User: The target is an anti-anti-sigma regulatory factor from Micromonospora.

Target sequence: MSRMTCEVREGSPVTVVRLHGGLDLSSMRSVHRALDRCLVAQPDALVVDLGDVTVRDRLALSVFAAAARRAAGWPAVPFVLCAPPPEAASWLAESTAGRAVPVRRDVAEAARTAGAPPRPAYGPGWSP

Starting binder: MTKEELFEIMFFEIFMAIKDDDTREEIKEKARKIIKEMFKRNGFDPNDEELVEEFFEALLKDL

A model of the two together, with the target as the first chain:
Amino acid sequence: MSRMTCEVREGSPVTVVRLHGGLDLSSMRSVHRALDRCLVAQPDALVVDLGDVTVRDRLALSVFAAAARRAAGWPAVPFVLCAPPPEAASWLAESTAGRAVPVRRDVAEAARTAGAPPRPAYGPGWSP
Amino acid sequence: MTKEELFEIMFFEIFMAIKDDDTREEIKEKARKIIKEMFKRNGFDPNDEELVEEFFEALLKDL
Repeated sequence: MSRMTCEVREGSPVTVVRLHGGLDLSSMRSVHRALDRCLVAQPDALVVDLGDVTVRDRLALSVFAAAARRAAGWPAVPFVLCAPPPEAASWLAESTAGRAVPVRRDVAEAARTAGAPPRPAYGPGWSP
Repeated sequence: MTKEELFEIMFFEIFMAIKDDDTREEIKEKARKIIKEMFKRNGFDPNDEELVEEFFEALLKDL
């Protein structure tokens, strides 16, 4: 089982987290911790690069929905995913995360459009 | 919010609440507590025991 690595590049205008490896229940905690640390730092925006991620368990995608909910809290941090491989993109489209979080082609596009969330099936957060 | 969306969120919350040394019974207790709390927060009836049990059984299959 390949390990998950989370490479963080703090910067302006965005902080970028590049994930590498398998995304499943065994790696979900490390991804959660990395995203939480980034959000606590309150960057101007947070971009997650999924280009080198293999999604092995759809349930692990819930980590991004959880991050999106915290990013939408006050003070809000724009939160964007980018570069999902085709299989991951397909699963994201069917998930809560994919409906709640913008998904862009690459880091450059994500950085340009940070703060322009997708049109969700319901509003940000969980209560009306 | 759909039941499917609520399920995904509850799964994450329960999974993150589990500690390495939790027994199976401790996991079940945490799951029931979180299900009821999330029901309350999201407009479901936390005292609807039939629905709580439905979610409980479904969530434990993956835990």

Reply: Every structure and outcome here is a computed prediction, with no laboratory measurement behind it.

User: Would the binder swaps I9Q, F15V and E37K be a gain or a loss for binding?

Reply: Neither, by prediction, so the starting design remains the reference. Gln9 lies against target Arg69 as Ile9 does. The smaller Val15 keeps target Met28 and Arg29 but loses Leu25 and the backbone hydrogen bond to Arg29. Position 37 has no steady contact, and hydrogen bonding to target Thr96 passes from binder Glu8 to Glu4.

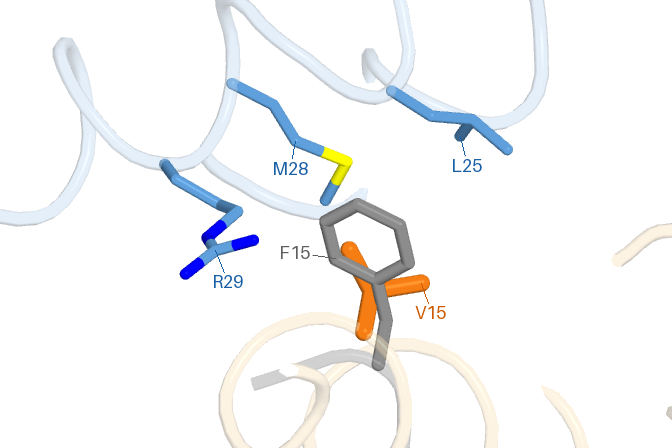
F15V, with the old side chain gray, the new orange, and target Leu25, Met28 and Arg29 blue. In every panel, a dashed line is a polar contact in that particular model; the text counts only contacts that most of the models share.

User: Characterise the effect of F7Y, E13D and I18V.

Reply: Unfavourable: predicted binding suffers. In the reference, Phe7 grazes target Leu59, Glu13 forms a salt bridge with target Arg69, and Ile18's backbone bonds to target Arg29. A shorter aspartate might miss that bridge, but the variant cannot be placed reliably.

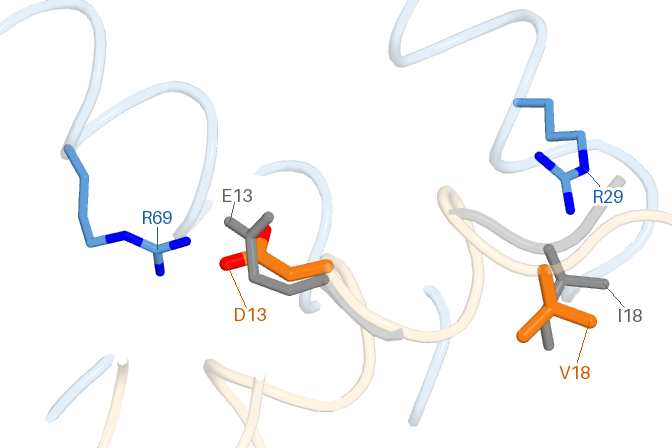
I18V and E13D beside target Arg29 and Arg69.

User: Following M10A and F12H, how does the binder compare with the reference?

Reply: It is predicted to bind far worse, with no dependable pose. Met10 has no steady contact, whereas Phe12 nestles among target Met28, His32, Ser62, Val63 and Ala66. A smaller, more polar histidine probably suits that largely nonpolar patch poorly.

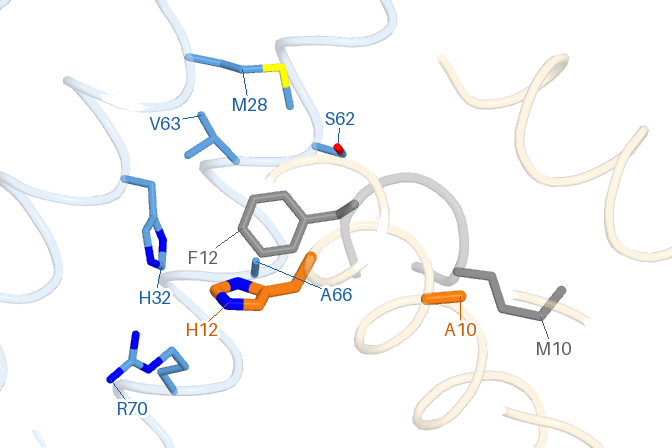
F12H and M10A with target Met28, His32, Val63 and Ala66.

User: Rank I9Y with D62N against the reference: which binds more strongly?

Reply: The variant is predicted stronger and becomes the reference. The partners stay the same: Tyr9 meets target Arg69, and Asn62 meets target Leu59. An aromatic face may suit arginine, and a neutral amide may sit more easily beside leucine, but neither swap is tried alone.

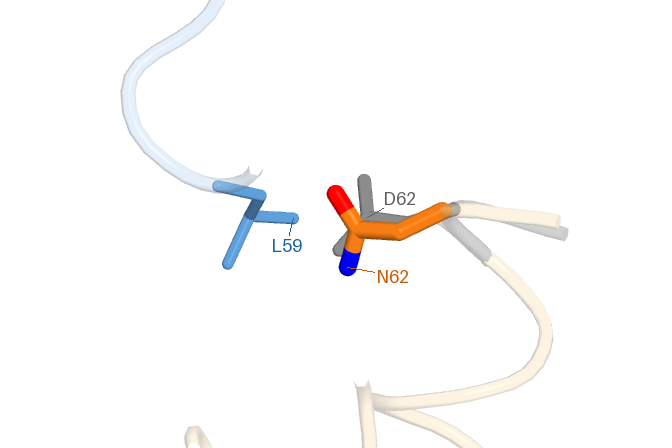
D62N beside target Leu59.

User: Would Y9K, F11Y and F15W be a gain or a loss?

Reply: A large predicted loss, leaving the pose uncertain. Lys9 could be repelled by target Arg69. Phe11 rests on target Leu25 and Leu59, and Phe15 on target Leu25, Met28 and Arg29, where an added hydroxyl or a larger ring may fit badly.

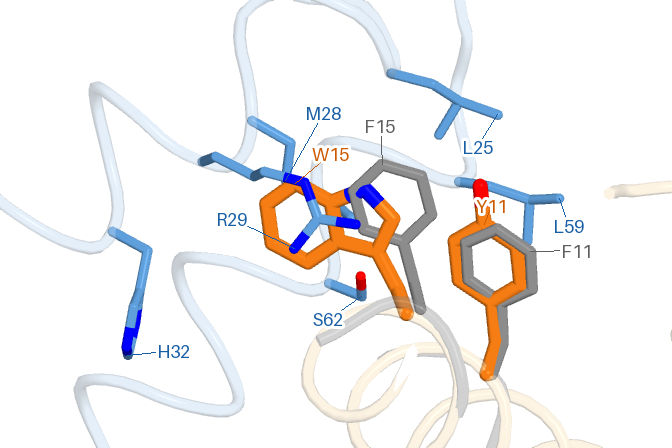
F15W and F11Y laid onto the earlier pose, with target Leu25, Met28, Arg29 and Leu59.

User: Characterise the step with F15V, D21G and N42D.

Reply: Very favourable: predicted binding improves greatly, and all three carry forward. Val15 gives up packing against target Arg29 but retains the backbone bond to it, along with contacts to target Leu25 and Met28. Gly21, in a loop, has no steady contact, and Asp42 just brushes target Arg69.

Elsewhere, Phe7 now settles against target Leu59, and Tyr9 reaches target Ala65 and Thr96. Valine may let the first helix seat more closely, but F15V also belongs to an earlier neutral step, so it cannot take sole credit.

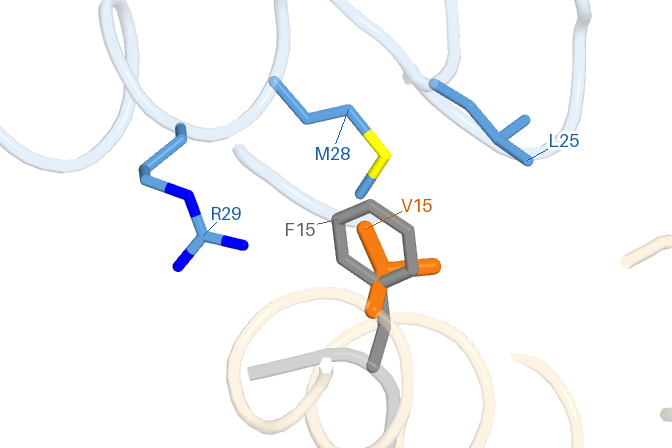
F15V among target Leu25, Met28 and Arg29.

User: Following E5A and K19E, how does the binder compare?

Reply: It is expected to bind far worse than the reference, and its placement is unclear. Glu5 leans on target Thr96, which alanine may not reach. Lys19 has no steady contact, so the contacts leave its role unexplained.

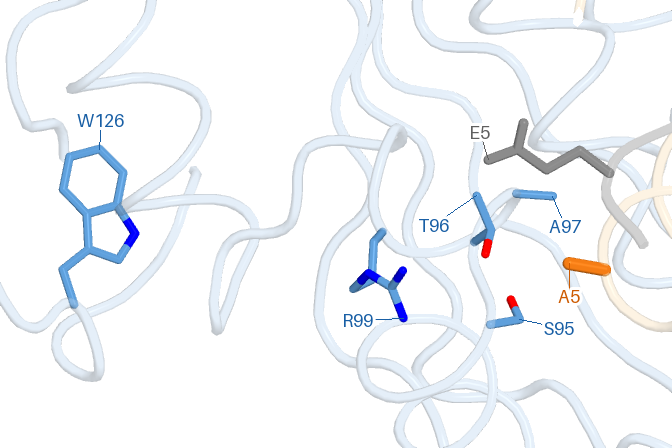
E5A near target Thr96, Ala97 and Arg99.

User: Rank E4Q, F12H and I35V against the reference.

Reply: The reference is predicted far stronger, and the variant finds no convincing pose. Glu4 only skims the target and Ile35 has no steady contact. Suspicion therefore falls on replacing Phe12, which covers target His32, Ser62, Val63 and Ala66.

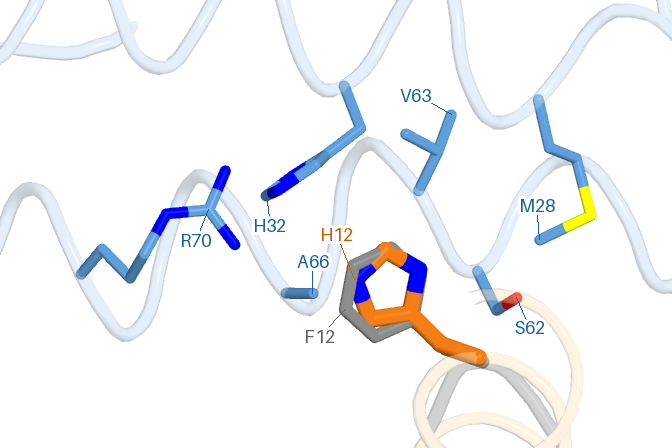
F12H overlaid on the earlier pose, with target His32, Ser62, Val63 and Ala66.

User: Would E5D with E8H be a gain or a loss?

Reply: A large computed loss. Asp5 keeps target Thr96 and adds packing and a hydrogen bond at target Ala97. However, His8 loses Glu8's hydrogen bonds to the side chain and backbone of Thr96, merely grazing target Leu59, Ser62 and Trp91. Binder Tyr9 also leaves Thr96, and Phe12 leaves target Ser62. Those losses seem to outweigh the new bond.

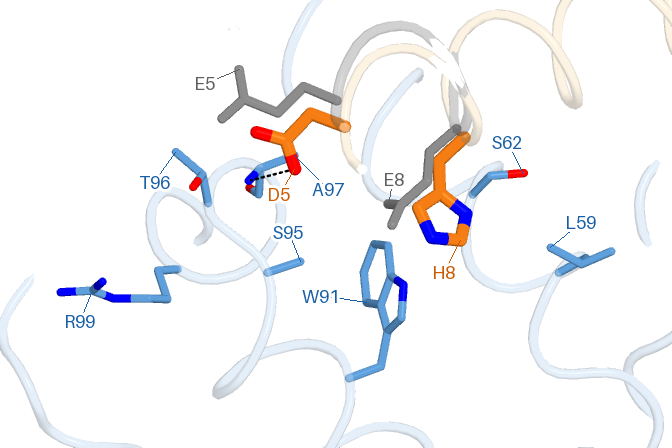
E8H and E5D with target Leu59, Ser62, Trp91, Thr96 and Ala97.

User: Characterise the effect of F7I, E8G and M16A.

Reply: Very unfavourable: modelled binding drops sharply, and no trustworthy pose emerges. In the reference, Phe7 touches target Leu59, Glu8 bonds to target Thr96, and Met16 spans target Met28, Arg29 and His32. All three side chains shrink, and glycine may also loosen the helix.

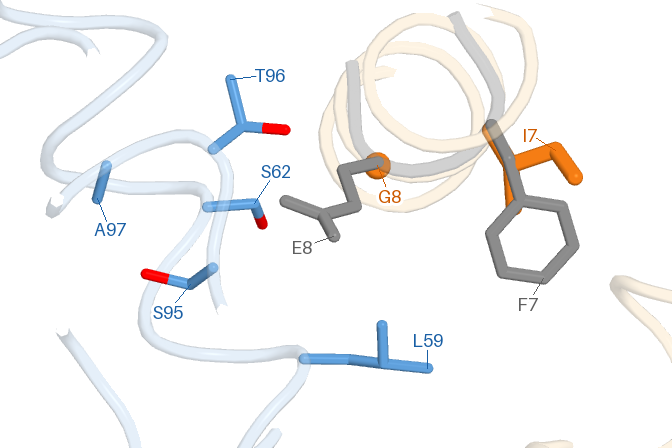
E8G and F7I laid onto the earlier pose, near target Leu59 and Thr96.

User: Following F12Y and D42S, how does the binder compare?

Reply: It is predicted to bind far worse, despite new polar contacts. Tyr12 keeps target Ser62, Val63 and Ala66 and hydrogen-bonds to target His32 and Arg70, while Glu4 gains a salt bridge to target Arg99. But Tyr9 loses target Ala65 and Thr96, and position 42 loses its faint touch on target Arg69. Accommodating the hydroxyl may shift the helix.

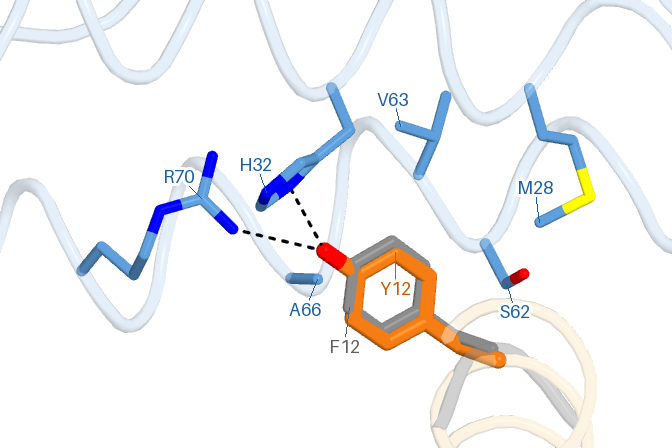
F12Y with target His32, Ser62, Val63, Ala66 and Arg70.

User: Which binds more strongly, the reference or E4Q with F12N?

Reply: The reference, by a wide predicted margin. The variant's pose is unresolved, but small, polar asparagine is unlikely to replace Phe12's ring against target Val63 and Ala66. Glu4 has only glancing contacts to lose, with target Glu94, Thr96 and Arg99.

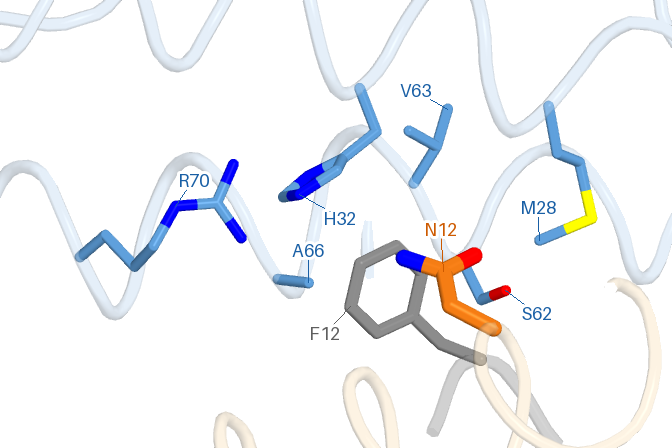
F12N superimposed on the earlier pose, with target His32, Val63 and Ala66.

User: Would Y9W, M16E and N62R be a gain or a loss?

Reply: A heavy predicted loss, without a reliable pose. Tryptophan may crowd Tyr9's site among target Ala65, Arg69 and Thr96. The other swaps put charges where neutral side chains pack: Met16 against target Met28, Arg29 and His32, and Asn62 against target Leu59.

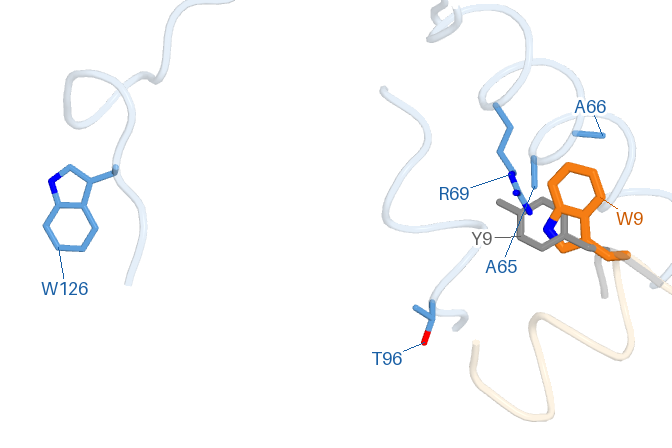
Y9W near target Ala65, Arg69 and Thr96.

User: Characterise F11Y together with F12Y.

Reply: Strongly unfavourable in the prediction, with the placement in doubt. Phe11 lies on target Leu25, Met28 and Leu59, and Phe12 on the patch around target Val63. Each swap adds only a hydroxyl, suggesting that at least one site lacks room for it or penalises burying it.

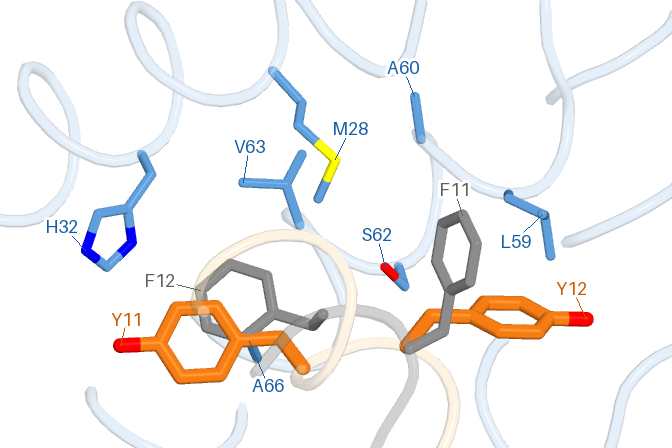
F12Y and F11Y with target Met28, His32, Leu59 and Val63.

User: Following E5Q, F11L and R41Y, how does the binder compare?

Reply: Its computed binding is far worse, and its pose indeterminate. Leucine stays hydrophobic but may cover target Leu25, Met28 and Leu59 less fully than Phe11. Glu5, beside target Thr96, also loses its charge, while Arg41 has no steady contact to lose.

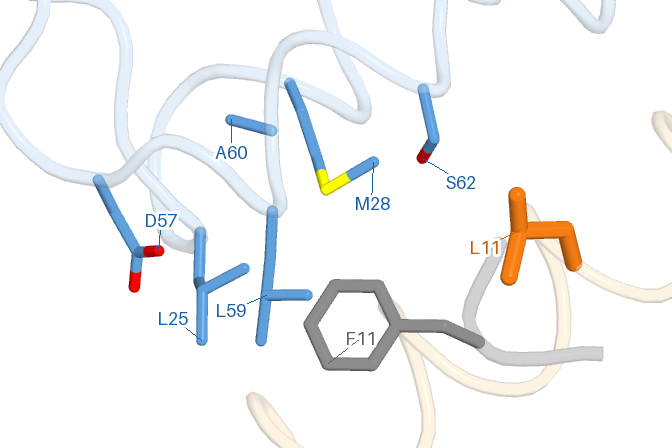
F11L beside target Leu25, Met28 and Leu59.

User: Rank E8Q, F12V and M16I against the reference.

Reply: The reference is predicted much stronger. Gln8 touches target Ala97 instead of bonding to target Thr96. Val12 picks up target Met28 but loses target His32 and Val63. Ile16 retains only His32, dropping Met28 and target Arg29, backbone bond included. Hydrophobicity without the original reach appears insufficient, though the lost Glu8 bonds could also be responsible.

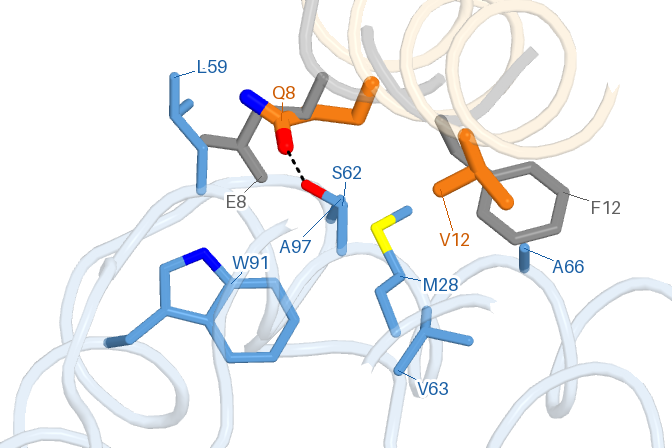
F12V and E8Q with target Met28, Ser62, Val63, Ala66 and Ala97.

User: Would E4Q, I14V and E29A be a gain or a loss?

Reply: A predicted gain, making this the reference. Where Glu4 hardly reaches target Glu94, Gln4 hydrogen-bonds to its backbone. The amide can donate that bond and may relieve repulsion between the acids. Binder positions 14 and 29 have no steady contact before or after, but could contribute indirectly.

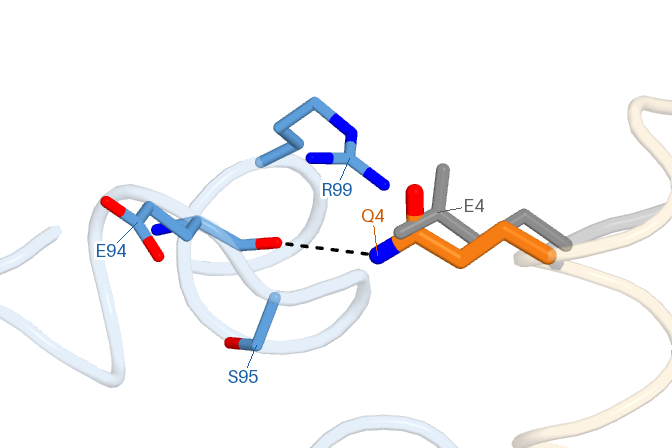
E4Q near target Glu94, Ser95 and Arg99.

User: Characterise the effect of F7Y, F12H and M16K.

Reply: Very unfavourable: predicted binding falls steeply, with no credible pose. Histidine again replaces Phe12's broad nonpolar contact, Tyr7 adds a hydroxyl where Phe7 meets target Leu59, and Lys16 may be repelled by target Arg29, which Met16 lies against.

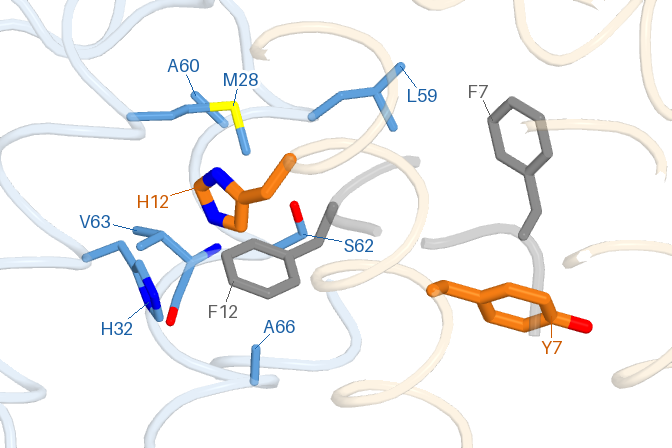
F12H and F7Y laid onto the earlier pose, with target Met28, His32, Leu59 and Val63.

User: Which design is best overall?

Reply: The one carrying E4Q, I9Y, I14V, F15V, D21G, E29A, N42D and D62N. It is predicted to bind far better than the start, with a confidently modelled interface.

Final binder: MTKQELFEYMFFEVVMAIKDGDTREEIKAKARKIIKEMFKRDGFDPNDEELVEEFFEALLKNL

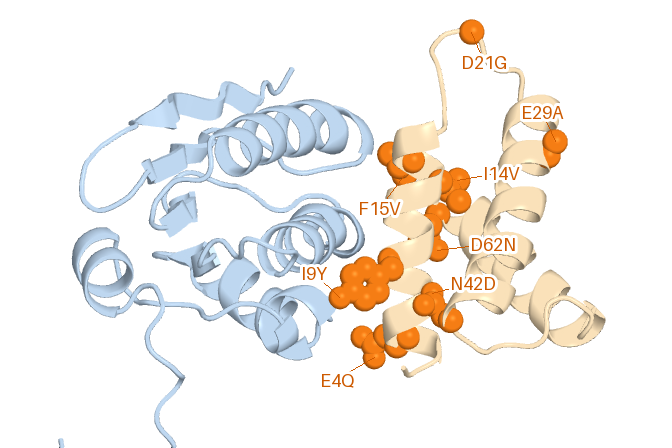
The final complex, with the target pale blue, the binder pale orange and side chains that differ from the start as orange spheres.

User: What does this target want from a binder?

Reply: The predictions favour one helix with a closely fitted hydrophobic face: Phe12 in the patch around target Val63 and Ala66, Phe11 and Phe7 on target Leu59, a compact Val15 by target Leu25 and Met28, and a long, neutral Met16 reaching target His32.

Around that face, they favour Glu8 bonding to target Thr96, an aromatic Tyr9 against target Arg69, Glu5 pairing with target Arg99, and neutral amides at binder positions 4 and 62. The backbones of binder Val15, Met16 and Ile18 hold target Arg29.

They disfavour replacing Phe11, Phe12 or Glu8, even conservatively, and shortening or charging Met16. Every step combines swaps, so these individual preferences remain inferences, best supported at Phe12.